# Fitting a minibinder to an autophagy-related protein

A tyrosine stood out from a helix of the target, a eukaryotic autophagy-related protein, beside a hydrophobic surface rimmed with lysines and arginines. An 81-residue minibinder was modelled against this site. All structures and effects described here were computed, not measured.

Target sequence: MAKSSFKMEHPLERRQAEAARIREKYPDRIPVIVERAEKSDVPEIDKKKYLVPADLTVGQFVYVVRKRIKLSPEKAIFIFVKNMLPPTAAIMSGVYEEYKDEDGFLYMSYSGENTFGMMI

Starting binder: SEEEEEEEEEEEGGETKEELYRRIARALRKLFEEDPDDVKALEEDPQYIELHFKNMSRRQLRRLIRLFAQIRFWDDDDEDQ

Co-folded model of the target and the binder:
């Protein structure tokens, strides 16, 4: 199982219904779940669910996430999708279509390290 | 051409990039208004606003402002607003 606390807290049927409702109400927006990667030294985000416009770039979204977690300007943050680092210029709708979960959300993890999950 | 001149005049006579950076900060601020530290975090990051967006034209910055204004976030206890 992925280490998503959102997936652990909510059954698939509920997650699917929520994503479908959001997509019906906002068909040009992307529903995103943002969670901290395990054992990262960056602050935990207080709100996990995001709805973003389709044309937003990954880099622009990373900027929003930095501000939500109040990360110090000197600290780096990396956002991963399925353990891969998407290009900052990638468009959120393209990332969504390629990597969306079966429940209809796009799952993104953030870390202060360019290595997803500490392996050792 | 008049249409090209309007775009140049818009760049000349419209909002400055500094004003547009402040509007970007305000759009982001609305996302964080529930947290009293959000204003301070935006104020502590003026270099990031400028550095991340300084190569954008004023037209592109206006589009970014609209994009940021469309971002929503919520929790299980929140309704989608």
């Amino acid at each position: 199982m992925a280490k998503s606390s959102f997936k652990m807290e909510h059954p698939l049927e509920r997650r699917q219904a929520e994503a479908a409702r959001i997509r019906e109400k906002y068909p040009d927006r992307i529903p995103v779940i943002v969670e901290r990667a395990e054992k990262s030294d960056v602050p935990e985000i207080d709100k996990k669910k995001y709805l973003v416009p389709a044309d937003l770039t990954v880099g622009q979204f990373v900027y929003v996430v930095r501000k939500r977690i109040k990360l110090s300007p000197e600290k780096a943050i990396f956002i991963f999708v399925k353990n891969m680092l998407p290009p900052t210029a990638a468009i959120m709708s393209g990332v969504y279509e390629e990597y969306k979960d079966e429940d209809g959300f796009l799952y993104m993890s953030y870390s202060g390290e360019n290595t997803f999950g500490m392996m050792i | 051409s008049e249409e090209e001149e309007e775009e140049e005049e818009e760049e000349e006579g419209g909002e400055t990039k500094e004003e547009l950076y402040r509007r970007i900060a305000r759009a982001l601020r609305k996302l964080f208004e529930e947290d009293p530290d959000d204003v301070k975090a935006l104020e502590e990051d003026p270099q990031y606003i400028e550095l991340h967006f300084k190569n954008m034209s004023r037209r592109q910055l206006r589009r970014l402002i609209r994009l940021f204004a469309q971002i929503r976030f919520w929790d299980d206890d929140d309704e989608d607003q």

The binder's first two helices surrounded that tyrosine, Y63, and its third covered target P53 and L56. A short strand paired with the backbone of target K49 and L51, followed by an acidic tail. Each trial made swaps in the reference, the best design up to that point.

## Trial 1: L28Y, L31E, Q70T, F73V

In helix 1, L28 touched target Y63 and L31 made a backbone hydrogen bond to R68. Q70 in helix 3 met target R29 and P53, and strand residue F73 met target K47, Y50 and R68. In the model, the swaps appeared to weaken binding, and they were dropped. T70 kept only its backbone bond, V73 lost target R68, E31 grazed it, and Y28 moved to target V64 and K67. Thinner packing may explain the loss.

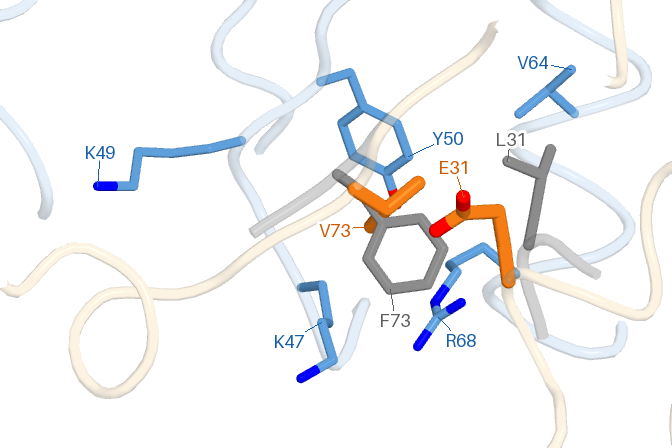
F73V and L31E (old side chains gray, new orange) near target K47, Y50 and R68 (blue). Throughout, dashed lines are the polar contacts of just the one model drawn; some don't hold up in repeat predictions, and the text doesn't count them.

## Trial 2: E50K, F68Y, Q70R, E79P

In helix 3, F68 lay against target L56 and V64, and Q70 against R29 and P53. E50 in helix 2 and E79 in the tail lacked steady partners. Predicted association was favored, and the variant became the reference. Y68 added a hydrogen bond to the target's Q60 backbone, P79 reached target I22, and R70 kept its packing despite facing like charge. The new hydroxyl and the nonpolar proline ring may both have helped.

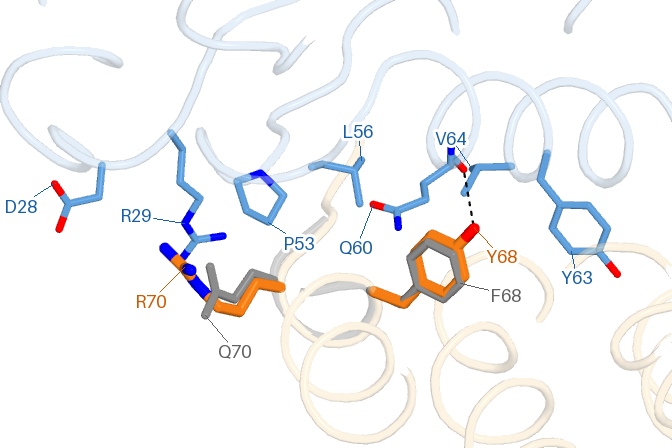
Q70R and F68Y near target R29, P53, L56 and Q60.

## Trial 3: F73I

Strand residue F73 rested on target K47 and Y50. The computed verdict was a gain, and the swap was kept. I73 touched the same residues, so its advantage may lie in the preference of β-branched side chains for strands.

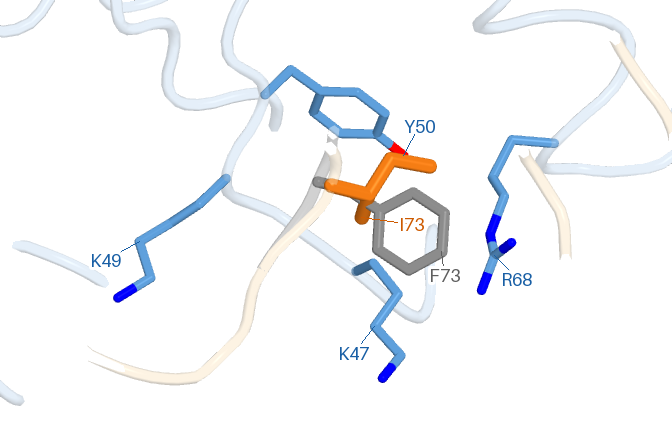
F73I beside target K47 and Y50.

## Trial 4: L67Y, R70Q, W74Q, D77N

Strand residue W74 nestled among target I22, K49, Y50, L51 and F105 and hydrogen-bonded to E18, near binder D77. L67 touched target P53 and L56, and R70 paired with target D28. Computed binding was essentially unaltered, and the reference stayed. Q74 lost much of the indole's packing but kept the backbone pairing, while Y67 added target D55. Gains may have masked losses.

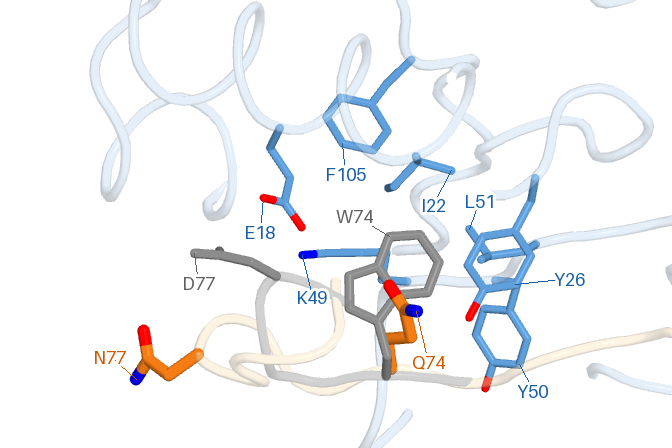
W74Q and D77N near target E18, I22, L51 and F105.

## Trial 5: Y48V, H52V, D75K, D78Q

In helix 2, Y48 touched target P73 and H52 touched Y63. The tail's D75 and D78 paired with target K47 and K25. The modelled variant appeared worse at binding and was discarded. Its pose shifted, both salt bridges vanished, and V48 only brushed target Y63. Removing acids that faced lysines probably contributed.

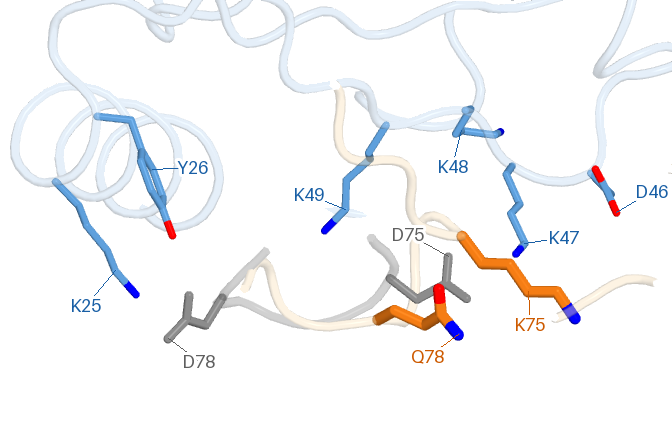
D75K and D78Q near target K25, K47 and K49.

## Trial 6: E43R

E43 in helix 2 had no lasting target contact. For predicted binding, the swap was neutral, and it was not kept. R43 also found no partner, presumably leaving the charge reversal unfelt.

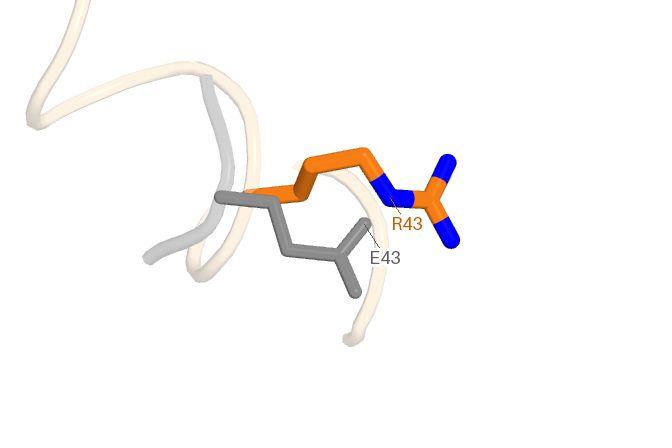
E43R, with no target residue close enough to draw.

## Trial 7: D37N

Loop residue D37 did not engage the target. The computed verdict was neutral, and the reference stood. N37 was equally detached, suggesting that this charge mattered little.

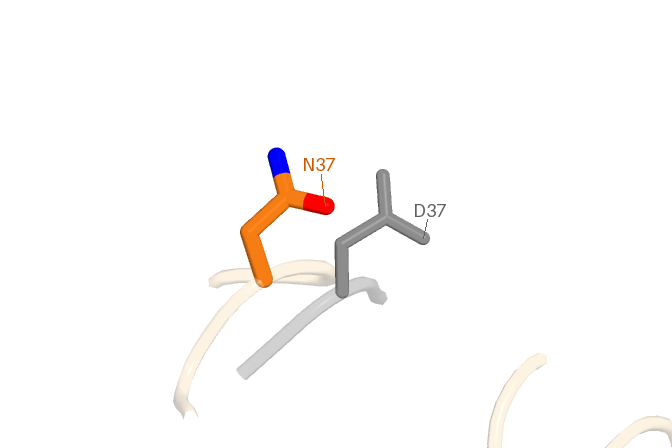
D37N, with no target residue in range.

## Trial 8: I49A, I71M

I49 in helix 2 touched target Y63, and I71, just before the strand, touched target V52. Predicted association was favored over the reference, and both swaps were carried forward. M71 reached target V52, P53, F61 and V64, while the A49 backbone hydrogen-bonded to Y63. Flexible methionine plausibly filled the hydrophobic hollow better, and alanine may have let helix 2 settle closer, but neither was tested alone.

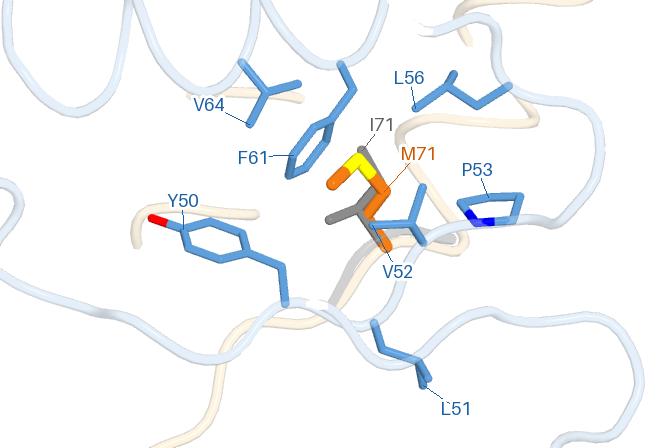
I71M among target V52, P53, F61 and V64.

## Trial 9: D76E

Tail residue D76 made a backbone hydrogen bond to target K49. Computed binding was about the same, and the swap was left behind. E76 scarcely reached that lysine, so the bond seemed dispensable.

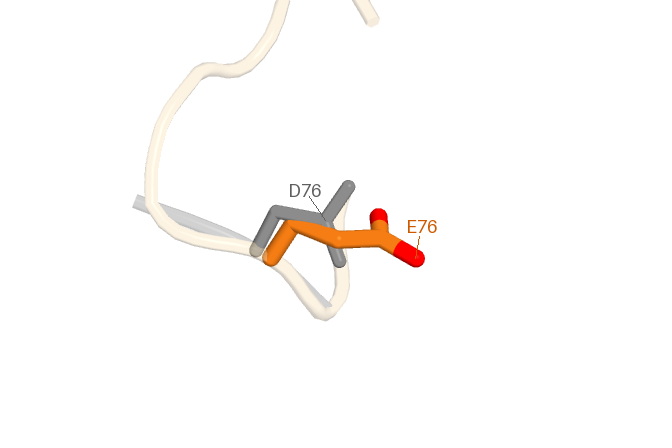
D76E, with no target residue near enough to show.

## Trial 10: R63K, D76G

R63 in helix 3 formed a salt bridge with target D55, and D76 bonded to target K49. In the model, binding appeared no better or worse, and the reference remained. Both interactions survived, as expected when lysine preserves the charge and a backbone bond needs no side chain.

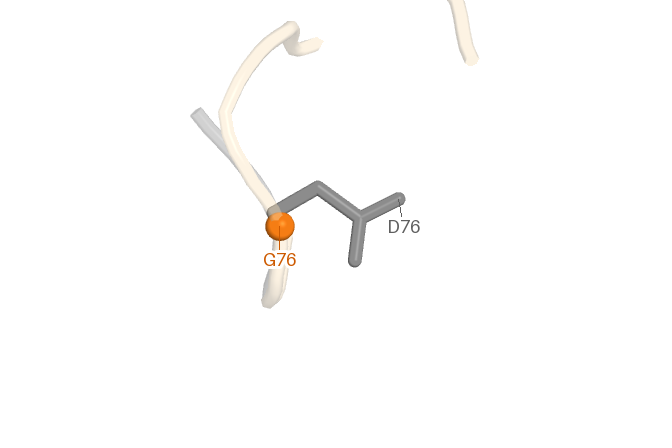
D76G, with no target residue in view.

## Trial 11: Y68K, W74R, D77N, D80A

Y68 covered target L56, Y63 and V64, and W74 occupied the pocket by target I22 and F105. D77 lay near target E18, and D80 engaged target K25 and Y26. For predicted binding, the swaps were severely detrimental and were rejected. No reliable pose emerged, so new contacts could not be read. Placing charges in two hydrophobic sites was a plausible cause.

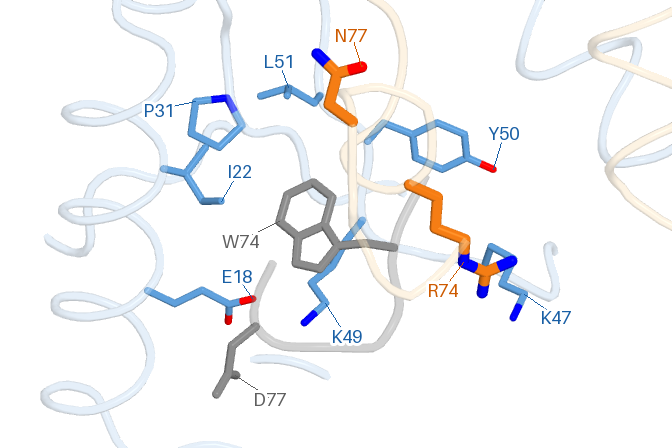
W74R and D77N, laid onto the earlier design's pose, near target E18, I22 and L51.

## Trial 12: E43R, H52A

In helix 2, E43 had no partner, whereas H52 touched target Y63 and hydrogen-bonded to R66. The computed verdict was neutral, and neither swap was kept. R43 stayed free and A52 still touched target Y63, suggesting that the histidine's bond added little.

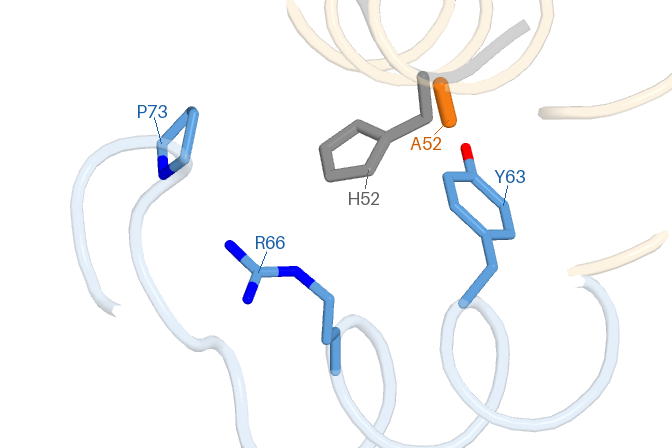
H52A near target Y63, R66 and P73.

## Trial 13: E34V, F53L

Loop residue E34 paired with target K70, and F53 in helix 2 leaned on target Y63. Predicted association was disfavored relative to the reference, which stayed. V34 lost the salt bridge, while L53 still met the tyrosine. Either the missing charge or the missing aromatic ring could have been responsible.

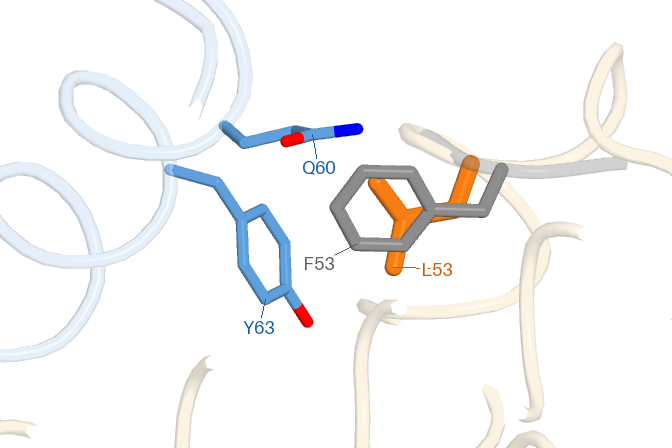
F53L beside target Q60 and Y63.

## Trial 14: D76G

The tail's D76, backbone-bonded to target K49, was now swapped for glycine alone. Computed binding was essentially unchanged, as was the reference. G76 kept the bond, again implying little need for the side chain.

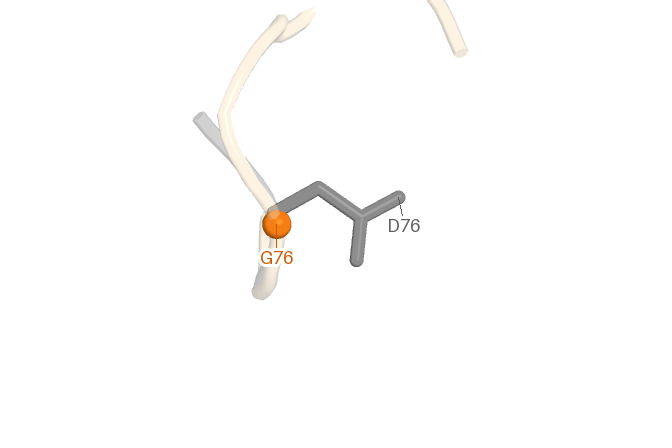
D76G, with no target residue close enough to draw.

## Trial 15: Y48W, M71F

Y48 in helix 2 touched target Y63, K67 and P73 and hydrogen-bonded to R66 and the L71 backbone. Binder M71 filled the hollow by target F61. The modelled variant appeared to bind less well and was dropped. Both replacements touched more residues, but W48 lost the hydrogen bonds. That loss, or crowding by rigid rings, may have outweighed the added contact.

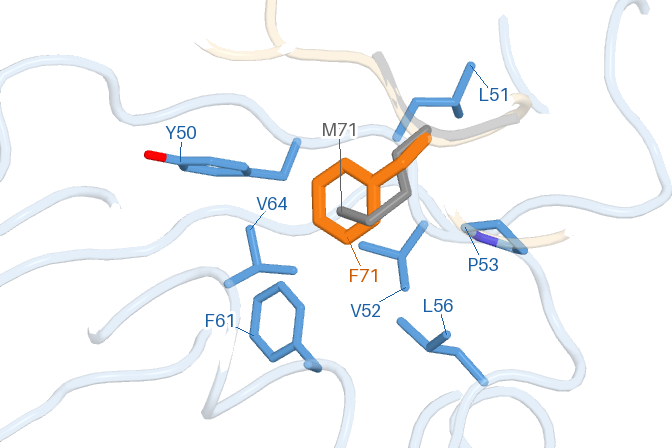
M71F among target Y50, V52, L56 and F61.

## Trial 16: L51I, F53Y

In helix 2, binder L51 touched target P73, and F53 touched target Y63. For predicted binding, the swaps were neutral and were not adopted. Both contacts persisted and Y53 added target Q60, consistent with conservative changes that the surface could accommodate.

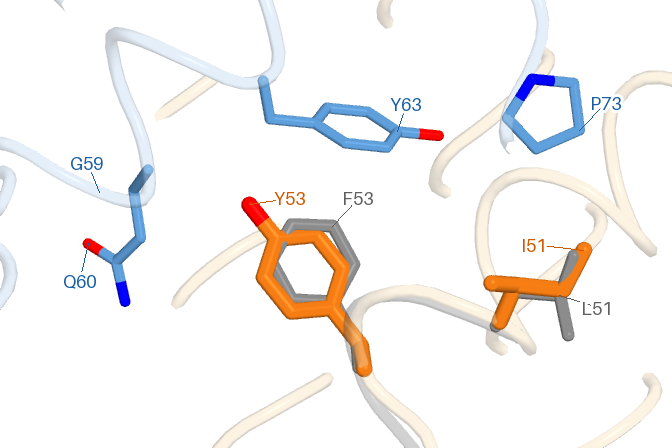
F53Y and L51I near target Q60, Y63 and P73.

## Trial 17: F32L, L67D, R70Q, D75E

F32 in helix 1 covered target V64, K67 and R68, and L67 covered target P53, D55 and L56. R70 and D75 paired with target D28 and K47. The computed verdict was a loss, and the reference stood. Both salt bridges disappeared, L32 lost target V64, and D67 sat near target D55. An acid on a nonpolar patch, beside another acid, was one likely cost.

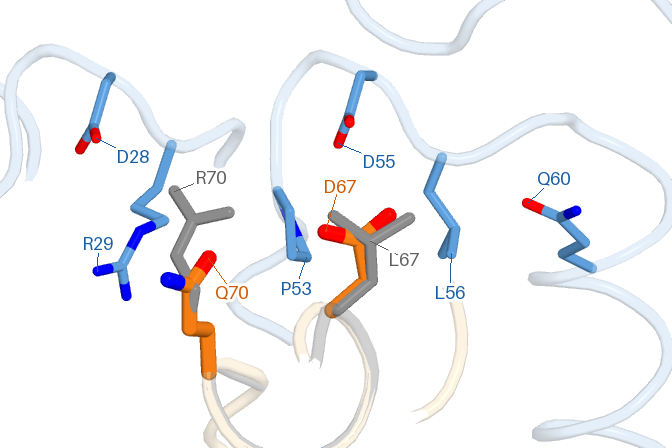
L67D and R70Q near target D28, R29, P53 and D55.

## Trial 18: F32Q, E34K, L51Y, D75N

F32 lay along the target helix at V64, K67 and R68, and binder L51 touched target P73. E34 and D75 paired with target K70 and K47. Predicted association was strongly disfavored, and the swaps were discarded. Q32 retained only target K67, both salt bridges broke, and Y51 moved onto target G59, V62, Y63 and T88. Lost hydrophobic cover and poorer charge matching probably combined.

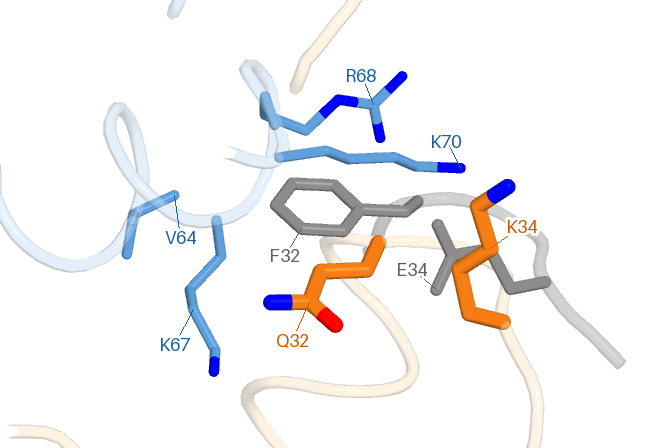
F32Q and E34K near target V64, K67, R68 and K70.

## Trial 19: K54G

K54, in the loop between helices 2 and 3, had no stable target contact. Computed binding was far weaker, and the swap was rejected. G54 made no contact either, and only the packing of binder L28 on target V64 was lost. The contacts did not explain so large an effect, though glycine may have loosened the loop that positioned the helices.

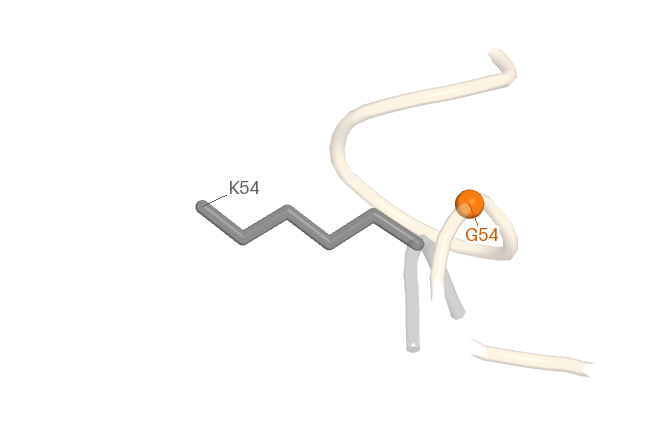
K54G, with no target residue in range.

## The resulting design

The best design came from trial 8. It carried I49A, E50K, F68Y, Q70R, I71M, F73I and E79P, and was predicted to bind far better than the start.

Final binder: SEEEEEEEEEEEGGETKEELYRRIARALRKLFEEDPDDVKALEEDPQYAKLHFKNMSRRQLRRLIRLYARMRIWDDDDPDQ

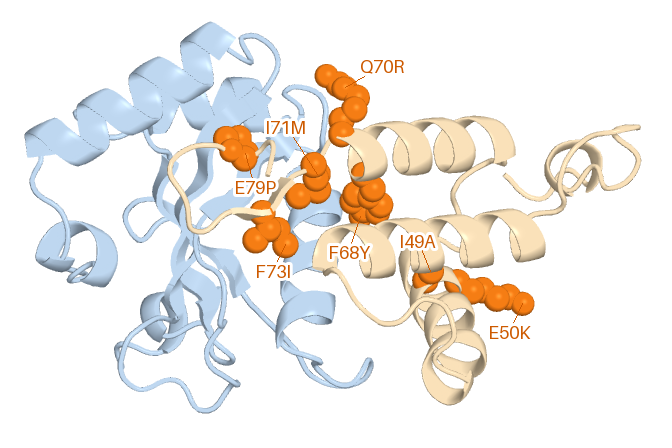
The final complex, with the target pale blue, the binder pale orange and side chains that differ from the start as orange spheres.

## What this target wanted

The predictions favored a hydrophobic center, with binder L67, Y68 and a flexible M71 over target P53, L56 and V64. The paired strand did better with isoleucine than phenylalanine at 73. W74 filled the neighboring pocket, although glutamine was tolerated in one combination. Along the target's Y63 helix, the favored design placed aromatic F32, Y48 and F53 with a small A49. At the rim, acidic E34, D75, D78 and D80 faced target lysines, while binder positions 37, 43, 52 and 76 tolerated change.

The predictions disfavored variants that put charge on hydrophobic patches, stripped rim salt bridges or enlarged positions 48 and 71 together, though those lessons came from grouped swaps. The one isolated warning was against glycine at binder position 54, outside the contact surface.